# Editing a minibinder against EIICBA-Glc

The starting design is a helical, 63-residue minibinder that rests its second and third helices against EIICBA-Glc from Eubacteriales.

Target sequence: MLFFKKKKKDDAIEIKAYFEGTVLPLEKVNDPMFSDKLMGDGVAIEPDAGNLYAPVDGKVASIFDTKHAIGFVLDNGAEVLMHIGMDTVELNGEGFDLDVSVGDEVHAGELMGSIDLDFVKSKGKETVTPIVLTAMDEYKIEFVKTEGHVNIGDVLYKISK

Starting design: MTAREKFLKKFLEQFIIQKKAVKKNPDSKTKKELYQFLAKMSASMTRKEFMELMKIAEEELKK

Backbone model:
Amino acid sequence: MLFFKKKKKDDAIEIKAYFEGTVLPLEKVNDPMFSDKLMGDGVAIEPDAGNLYAPVDGKVASIFDTKHAIGFVLDNGAEVLMHIGMDTVELNGEGFDLDVSVGDEVHAGELMGSIDLDFVKSKGKETVTPIVLTAMDEYKIEFVKTEGHVNIGDVLYKISK
Amino acid sequence: MTAREKFLKKFLEQFIIQKKAVKKNPDSKTKKELYQFLAKMSASMTRKEFMELMKIAEEELKK
């Protein structure tokens, strides 16, 4: 009886590495919108390779026209924003090849597309990619890994109510 | 005013409306709408443009 009620408190949703690369604290992102946590809290990955994987079990809630920002909605109602690179809106979708659409269900570790990192850098843009929990008032974040190398499937942080 | 400046001004005006709505009624719906709008702003403009809009908005919200 008591142990089953504790299972409800362990329903945290895991956010997992969406690039192979180096995870870093959000404070170290060179964009005050992220480093000052204006929309919420999270981490970022500096990718080593351009294959992009789903960070979570959830639904694709939005894909911006320029393909550089993807919103997810989770089963507990939490919303997570992935912003691929910095100032990458200016690339007008060049270098971004997404295989998912708004409304698709995704599962953590599923390939979602590829980003041409060399192209992005050739245009003078940073590739560091934050992933943030928005609307923090209703949710708690627990960080698992905020520094060092990550592989697809590594847990970065957990979201609970 | 240029087309880009008009575009950014519309975001600024809507951001101020959303911030005021949260201030008047800070419930989960108004906050969620604000964060959804912030996500749209961040994806719609450069770092420099966003920071300038936020500076202007903070000054307007003090009034």
């Amino acid at each position: 009886m008591l142990f089953f009620k504790k299972k409800k408190k362990d329903d945290a949703i895991e956010i997992k590495a969406y690039f192979e690369g180096t995870v870093l604290p959000l404070e170290k992102v060179n964009d005050p919108m992220f480093s000052d946590k204006l929309m919420g809290d999270g981490v970022a990955i500096e990718p080593d390779a351009g294959n992009l994987y789903a960070p979570v079990d959830g639904k694709v809630a939005s894909i911006f026209d320029t393909k550089h920002a993807i919103g997810f909605v989770l089963d507990n109602g939490a919303e997570v924003l992935m912003h691929i690179g910095m100032d990458t809106v200016e690339l007008n979708g060049e270098g971004f090849d997404l295989d998912v659409s708004v409304g698709d269900e995704v599962h953590a570790g599923e390939l979602m597309g590829s980003i041409d990192l060399d192209f992005v850098k050739s245009k003078g843009k940073e590739t560091v990619t934050p992933i943030v929990l928005t609307a923090m008032d209703e949710y708690k974040i627990e960080f698992v890994k905020t520094e060092g190398h990550v592989n697809i499937g590594d847990v970065l942080y957990k979201i609970s109510k | 005013m240029t087309a880009r400046e008009k575009f950014l001004k519309k975001f600024l005006e809507q951001f101020i409306i959303q911030k005021k709505a949260v201030k008047k009624n800070p419930d989960s719906k108004t906050k969620k709408e604000l964060y959804q709008f912030l996500a749209k702003m961040s994806a719609s403009m450069t770092r420099k443009e966003f920071m300038e809009l936020m500076k202007i908005a903070e000054e307007e919200l003090k009034k």

On the binder's second helix, K31 and K32 form salt bridges with target D137 and E79, and Q36 hydrogen-bonds to that same glutamate. Binder Y35, L38, S42 and F50 cover a hydrophobic patch formed by target M33, L38 and M39, while binder A43 meets target F64. On the third helix, R47 pairs with target D87 and E126.

All structures and binding outcomes here are computed, and none has been measured.

## Q36N/R47H

Does Q36N/R47H improve predicted binding? No, it is a large regression. No reliable pose emerges. Both new side chains are shorter, and mostly neutral histidine is probably a poor substitute for arginine between target D87 and E126.

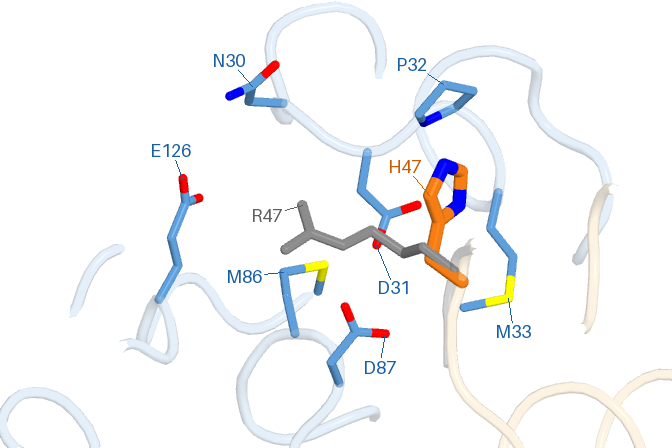
R47H near target N30, D87 and E126, with the old side chain gray, the new one orange and target residues blue. Dashes in these pictures mark polar contacts in a single prediction; the description keeps to bonds found in a majority of the models.

## S42W/R47T

Is S42W/R47T predicted to beat the starting design? No, it is a step backward. Tryptophan leaves target M39 and reaches L81, H83 and P130. Threonine hydrogen-bonds to target D87 but gives up both salt bridges, a loss the added packing may not repay.

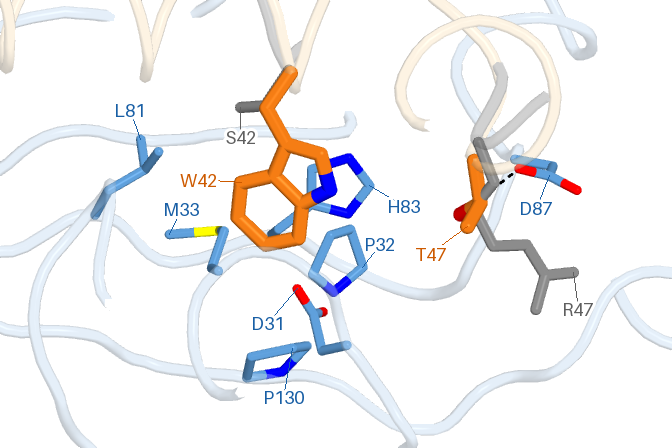
S42W/R47T with target M33, L81, H83, D87 and P130.

## Q36T/S42P

Is Q36T/S42P expected to bind worse? Yes, far worse. The mutant has no dependable pose. Proline lacks a backbone amide hydrogen and could distort the second helix where it meets target M33 and M39.

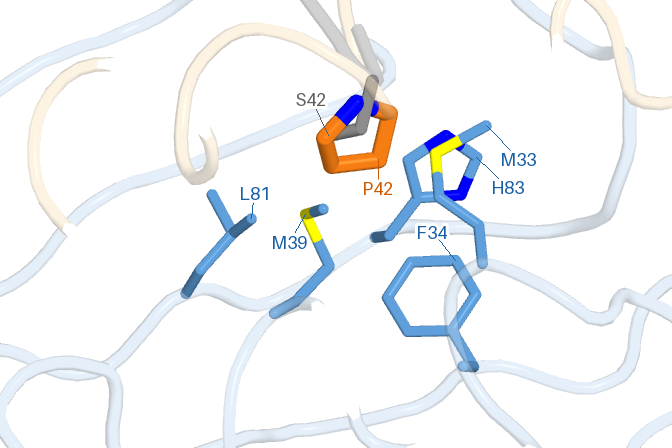
S42P near target M33, M39 and H83.

## T46R/R47M

Does T46R/R47M lose predicted affinity? Yes, a great deal. Its placement is uncertain. The positive charge shifts into the loop, where threonine lay against target D87 and E90, and apparently cannot replace the salt bridges made from binder position 47.

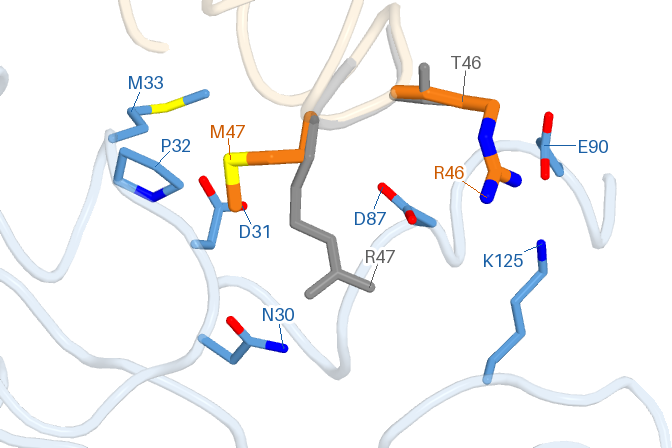
T46R/R47M, laid onto the earlier design's pose, with target D31, D87 and E90.

## K40L/R47L/F50N

Does K40L/R47L/F50N bring a predicted improvement? No, a regression. Binder L40 settles against target F64, which lysine only grazed. However, L47 cannot form salt bridges, and N50 keeps target M33 while losing target L38. Either loss could outweigh the gain.

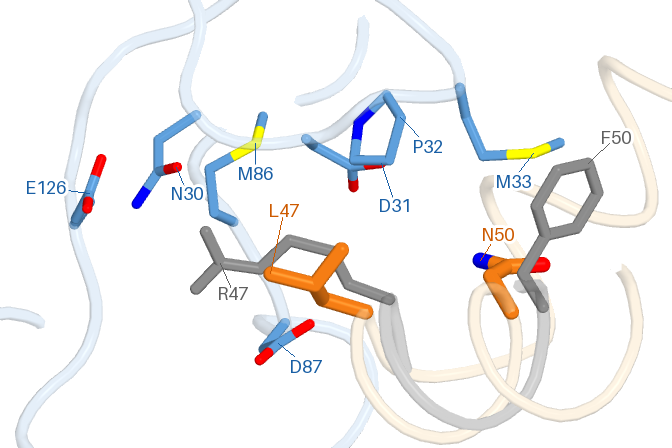
R47L/F50N near target D31, P32, M33 and D87.

## S28R/Y35A

Is S28R/Y35A modelled as better than the starting design? No, it is on par. Arginine adds a salt bridge to target E138, while alanine keeps target A135 but loses M39. The effects may cancel, or both may be small.

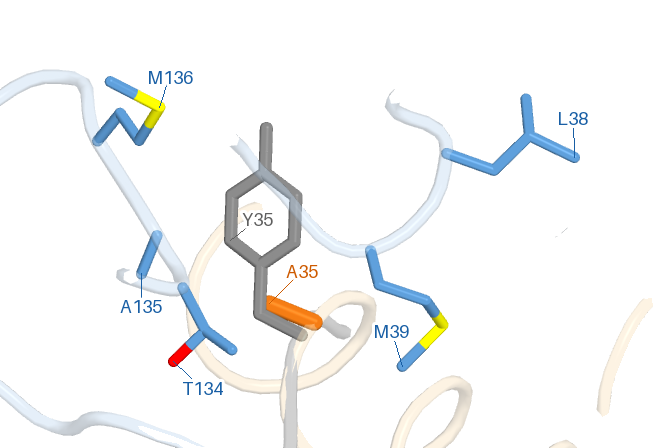
Y35A beside target M39 and A135.

## K40W/S44W

Is K40W/S44W predicted to bind worse? Yes, much worse. The original residues only brush target F64 and V89, and the mutant finds no convincing pose. Two bulky rings may not fit along this edge.

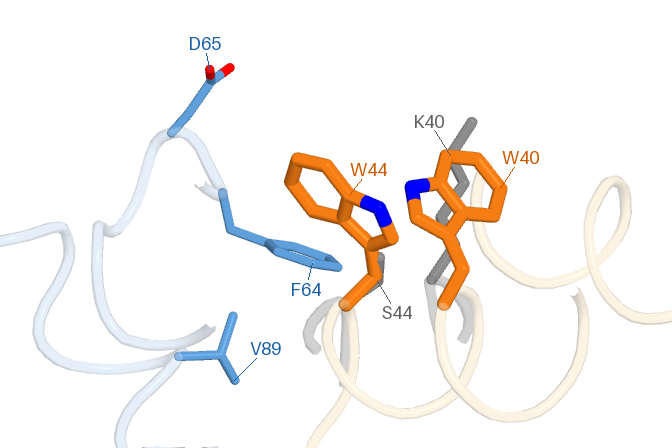
K40W/S44W near target F64, D65 and V89.

## Q36Y/S42F/A43K

Does Q36Y/S42F/A43K give up predicted affinity? Yes, heavily. No trustworthy complex forms in the model. Two small central residues become large, and lysine brings a charge toward hydrophobic target F64, so crowding and charge burial are both plausible causes.

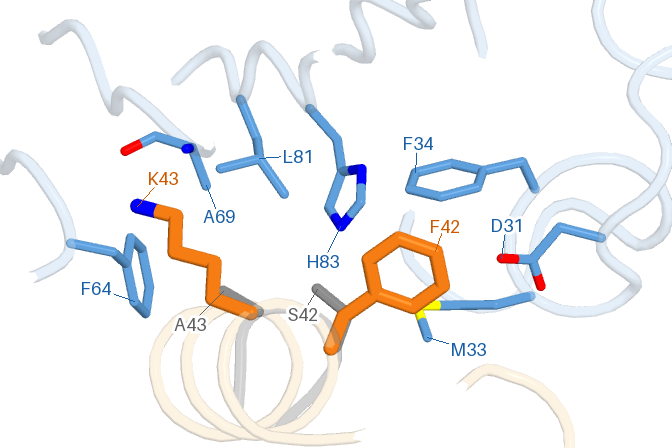
S42F/A43K, laid onto the earlier design's pose, with target M33, F64, L81 and H83.

## A39K/R47E/F50Q

Is A39K/R47E/F50Q a computed improvement? No, it is a severe regression. The pose is again unresolved. Glutamate would be expected to repel target D87 and E126, while the other edits put polar groups beside hydrophobic target M39 and M33.

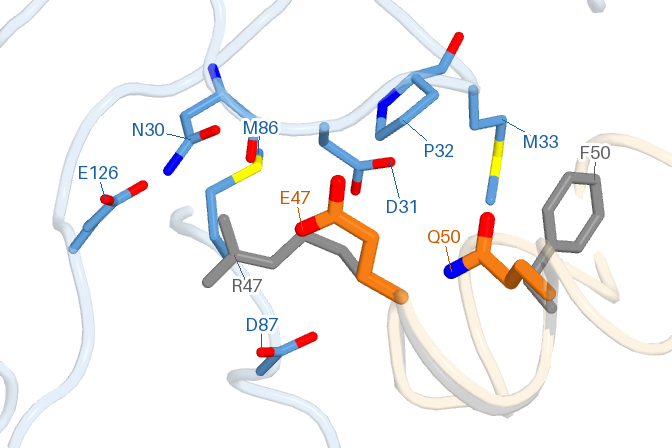
R47E/F50Q, laid onto the earlier design's pose, with target M33, D87 and E126.

## S28M/Y35M

Is S28M/Y35M expected to outdo the starting design? No, it is a long step backward. Binder M28 lies against target E138, and M35 keeps target M39 but loses A135. These modest contact changes do not explain so large a drop.

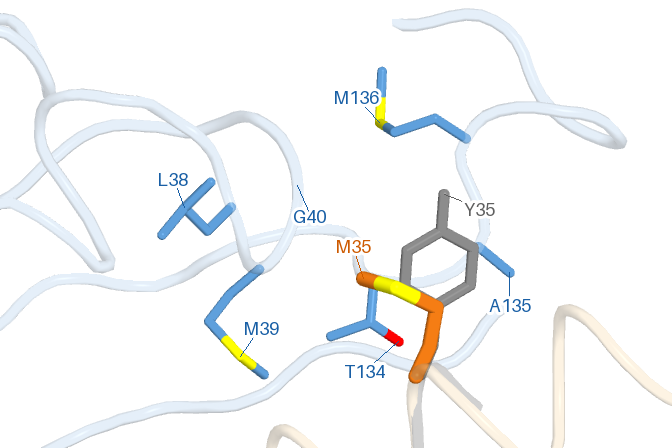
Y35M near target L38, M39 and A135.

## A43L/F50L

Is A43L/F50L modelled to bind worse? Yes, far worse. Binder L43 adds target L81 to its contact with F64, but L50 loses target L38. Binder Y35 also loses its packing, and K32 its salt bridge. Leucine at 43 may be large enough to unseat the helix.

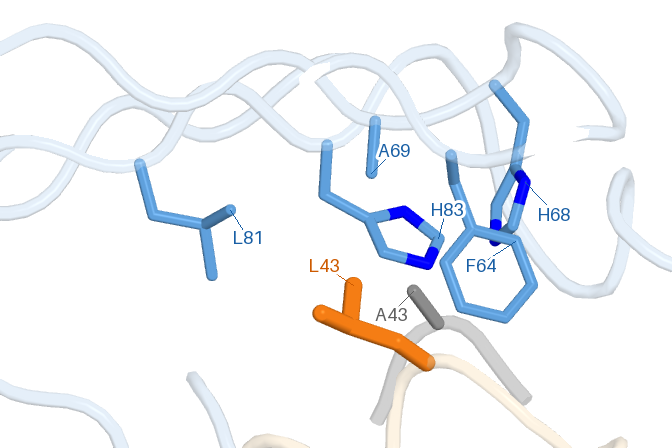
A43L among target F64, H68 and L81.

## S42A/A43V

Does S42A/A43V lose predicted affinity? No, it gains affinity and becomes the best design so far. Alanine keeps serine's contacts with target M33 and M39 without a hydroxyl to bury. Valine extends from target F64 to A69 and L81, retaining the backbone hydrogen bond to H68. A snugger hydrophobic fit seems to outweigh the loss of binder K32's salt bridge, though neither edit can be credited alone. Both carry forward.

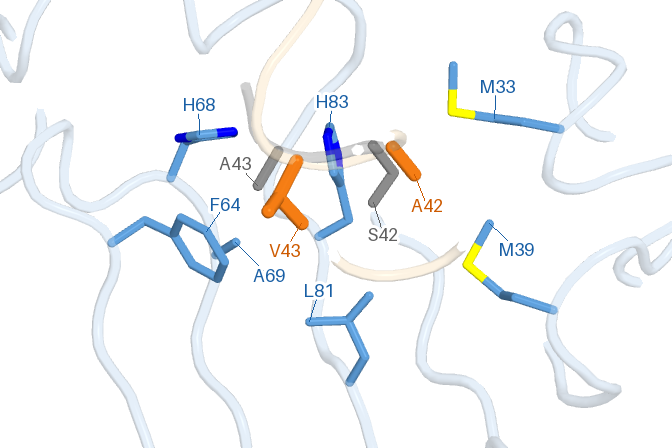
S42A/A43V with target M33, M39, F64, A69 and L81.

## V43M/R47K

Does V43M/R47K improve predicted binding over the best design so far? No, it regresses sharply. Methionine reaches additional target residues, M39 and H83, but may overfill the pocket. Lysine keeps the charge and the hydrogen bond to target N30's backbone, yet forms neither salt bridge.

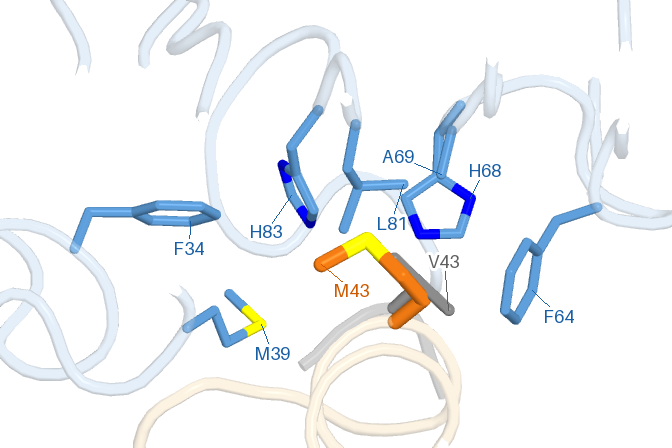
V43M among target M39, F64, L81 and H83.

## Q36E/A39I/F50A

Is Q36E/A39I/F50A predicted to beat the best design so far? Yes, it is an improvement, and all three edits carry forward. Isoleucine packs against target M39 and T134, where alanine made little contact. Binder Q36 had already drifted from target E79, and E36 has no stable partner.

Binder A50 gives up most of the ring's packing, but binder M41 and M54 now meet target M33 and L38. The gain may come from filling space at 39, from this repacking, or from both.

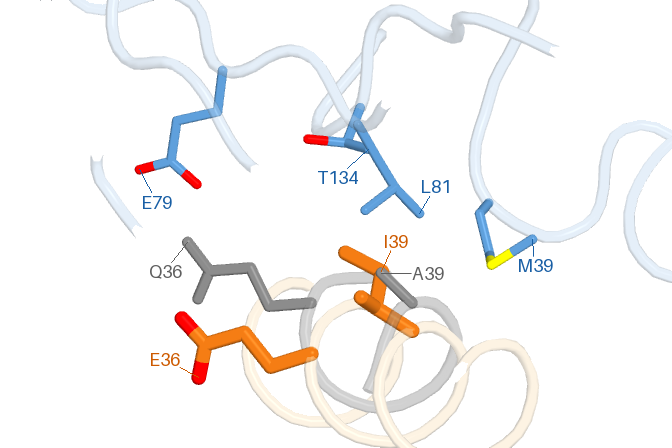
Q36E/A39I near target M39, E79 and T134.

## K31R/V43M/R47K

Is K31R/V43M/R47K expected to bind worse than the best design so far? Yes, far worse. Binder position 31 goes from a faint contact with target D137 to no lasting one. Methionine again reaches target H83, while lysine bridges to target E126 but not D87. This repeats the earlier V43M/R47K result without separating the two edits.

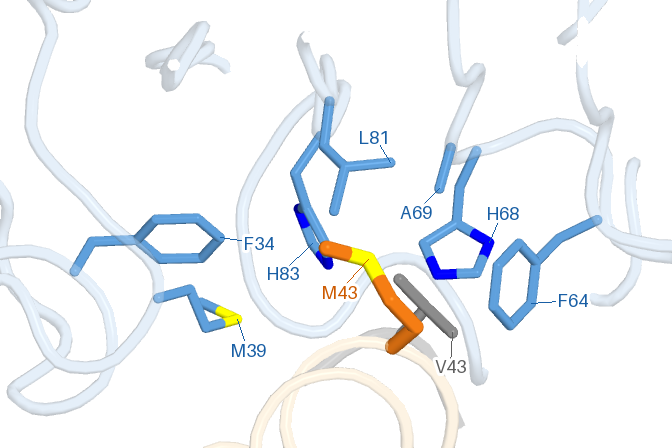
V43M with target F64, A69, L81 and H83.

## Y35A/L38N

Does Y35A/L38N lose predicted affinity? No, affinity is about preserved, and the best design so far stays unchanged. Alanine loses target M39, but asparagine picks it up and hydrogen-bonds to the backbone of target L38, which may compensate.

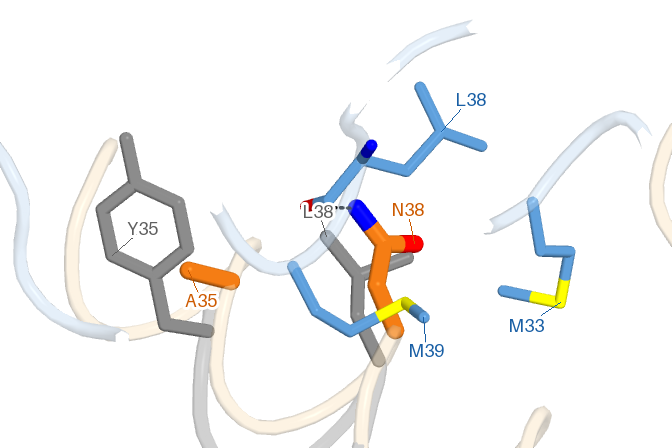
Y35A/L38N beside target M33, L38 and M39.

## The resulting design

The best design overall carries Q36E/A39I/S42A/A43V/F50A. It has a confidently modelled interface and is predicted to bind far better than the start.

Final sequence: MTAREKFLKKFLEQFIIQKKAVKKNPDSKTKKELYEFLIKMAVSMTRKEAMELMKIAEEELKK

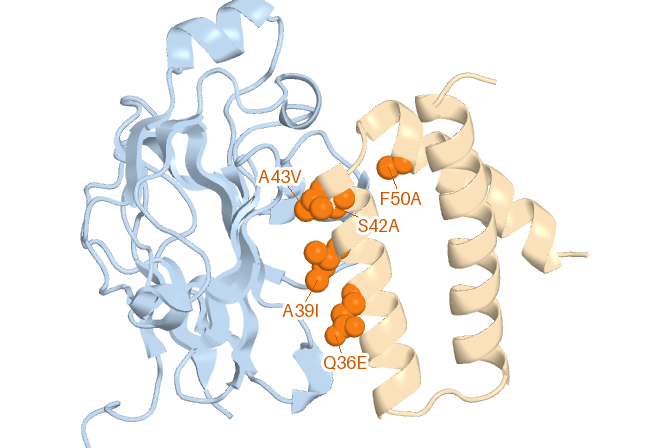
The final complex, with the target pale blue, the binder pale orange and side chains that differ from the start as orange spheres.

## What this target wants

The predictions favor a closely fitted hydrophobic center on the binder's second helix: isoleucine at 39 against target M39 and T134, small alanine at 42 against target M33 and M39, and valine at 43 against target F64, A69 and L81. Mutants with aromatics or proline at 42, or with leucine, methionine or lysine at 43, all fare worse.

They also favor arginine at binder position 47, which bridges target D87 and E126 and hydrogen-bonds to the backbone of N30. Every mutant replacing it loses predicted affinity, even with lysine, although each carries other edits too.

Binder positions 35, 38 and 50 appear more forgiving in some combinations, and the starting polar contacts to target E79 seem dispensable. The predictions argue against paired tryptophans at 40 and 44, and against assuming that a side chain touching more of the target makes a better fit.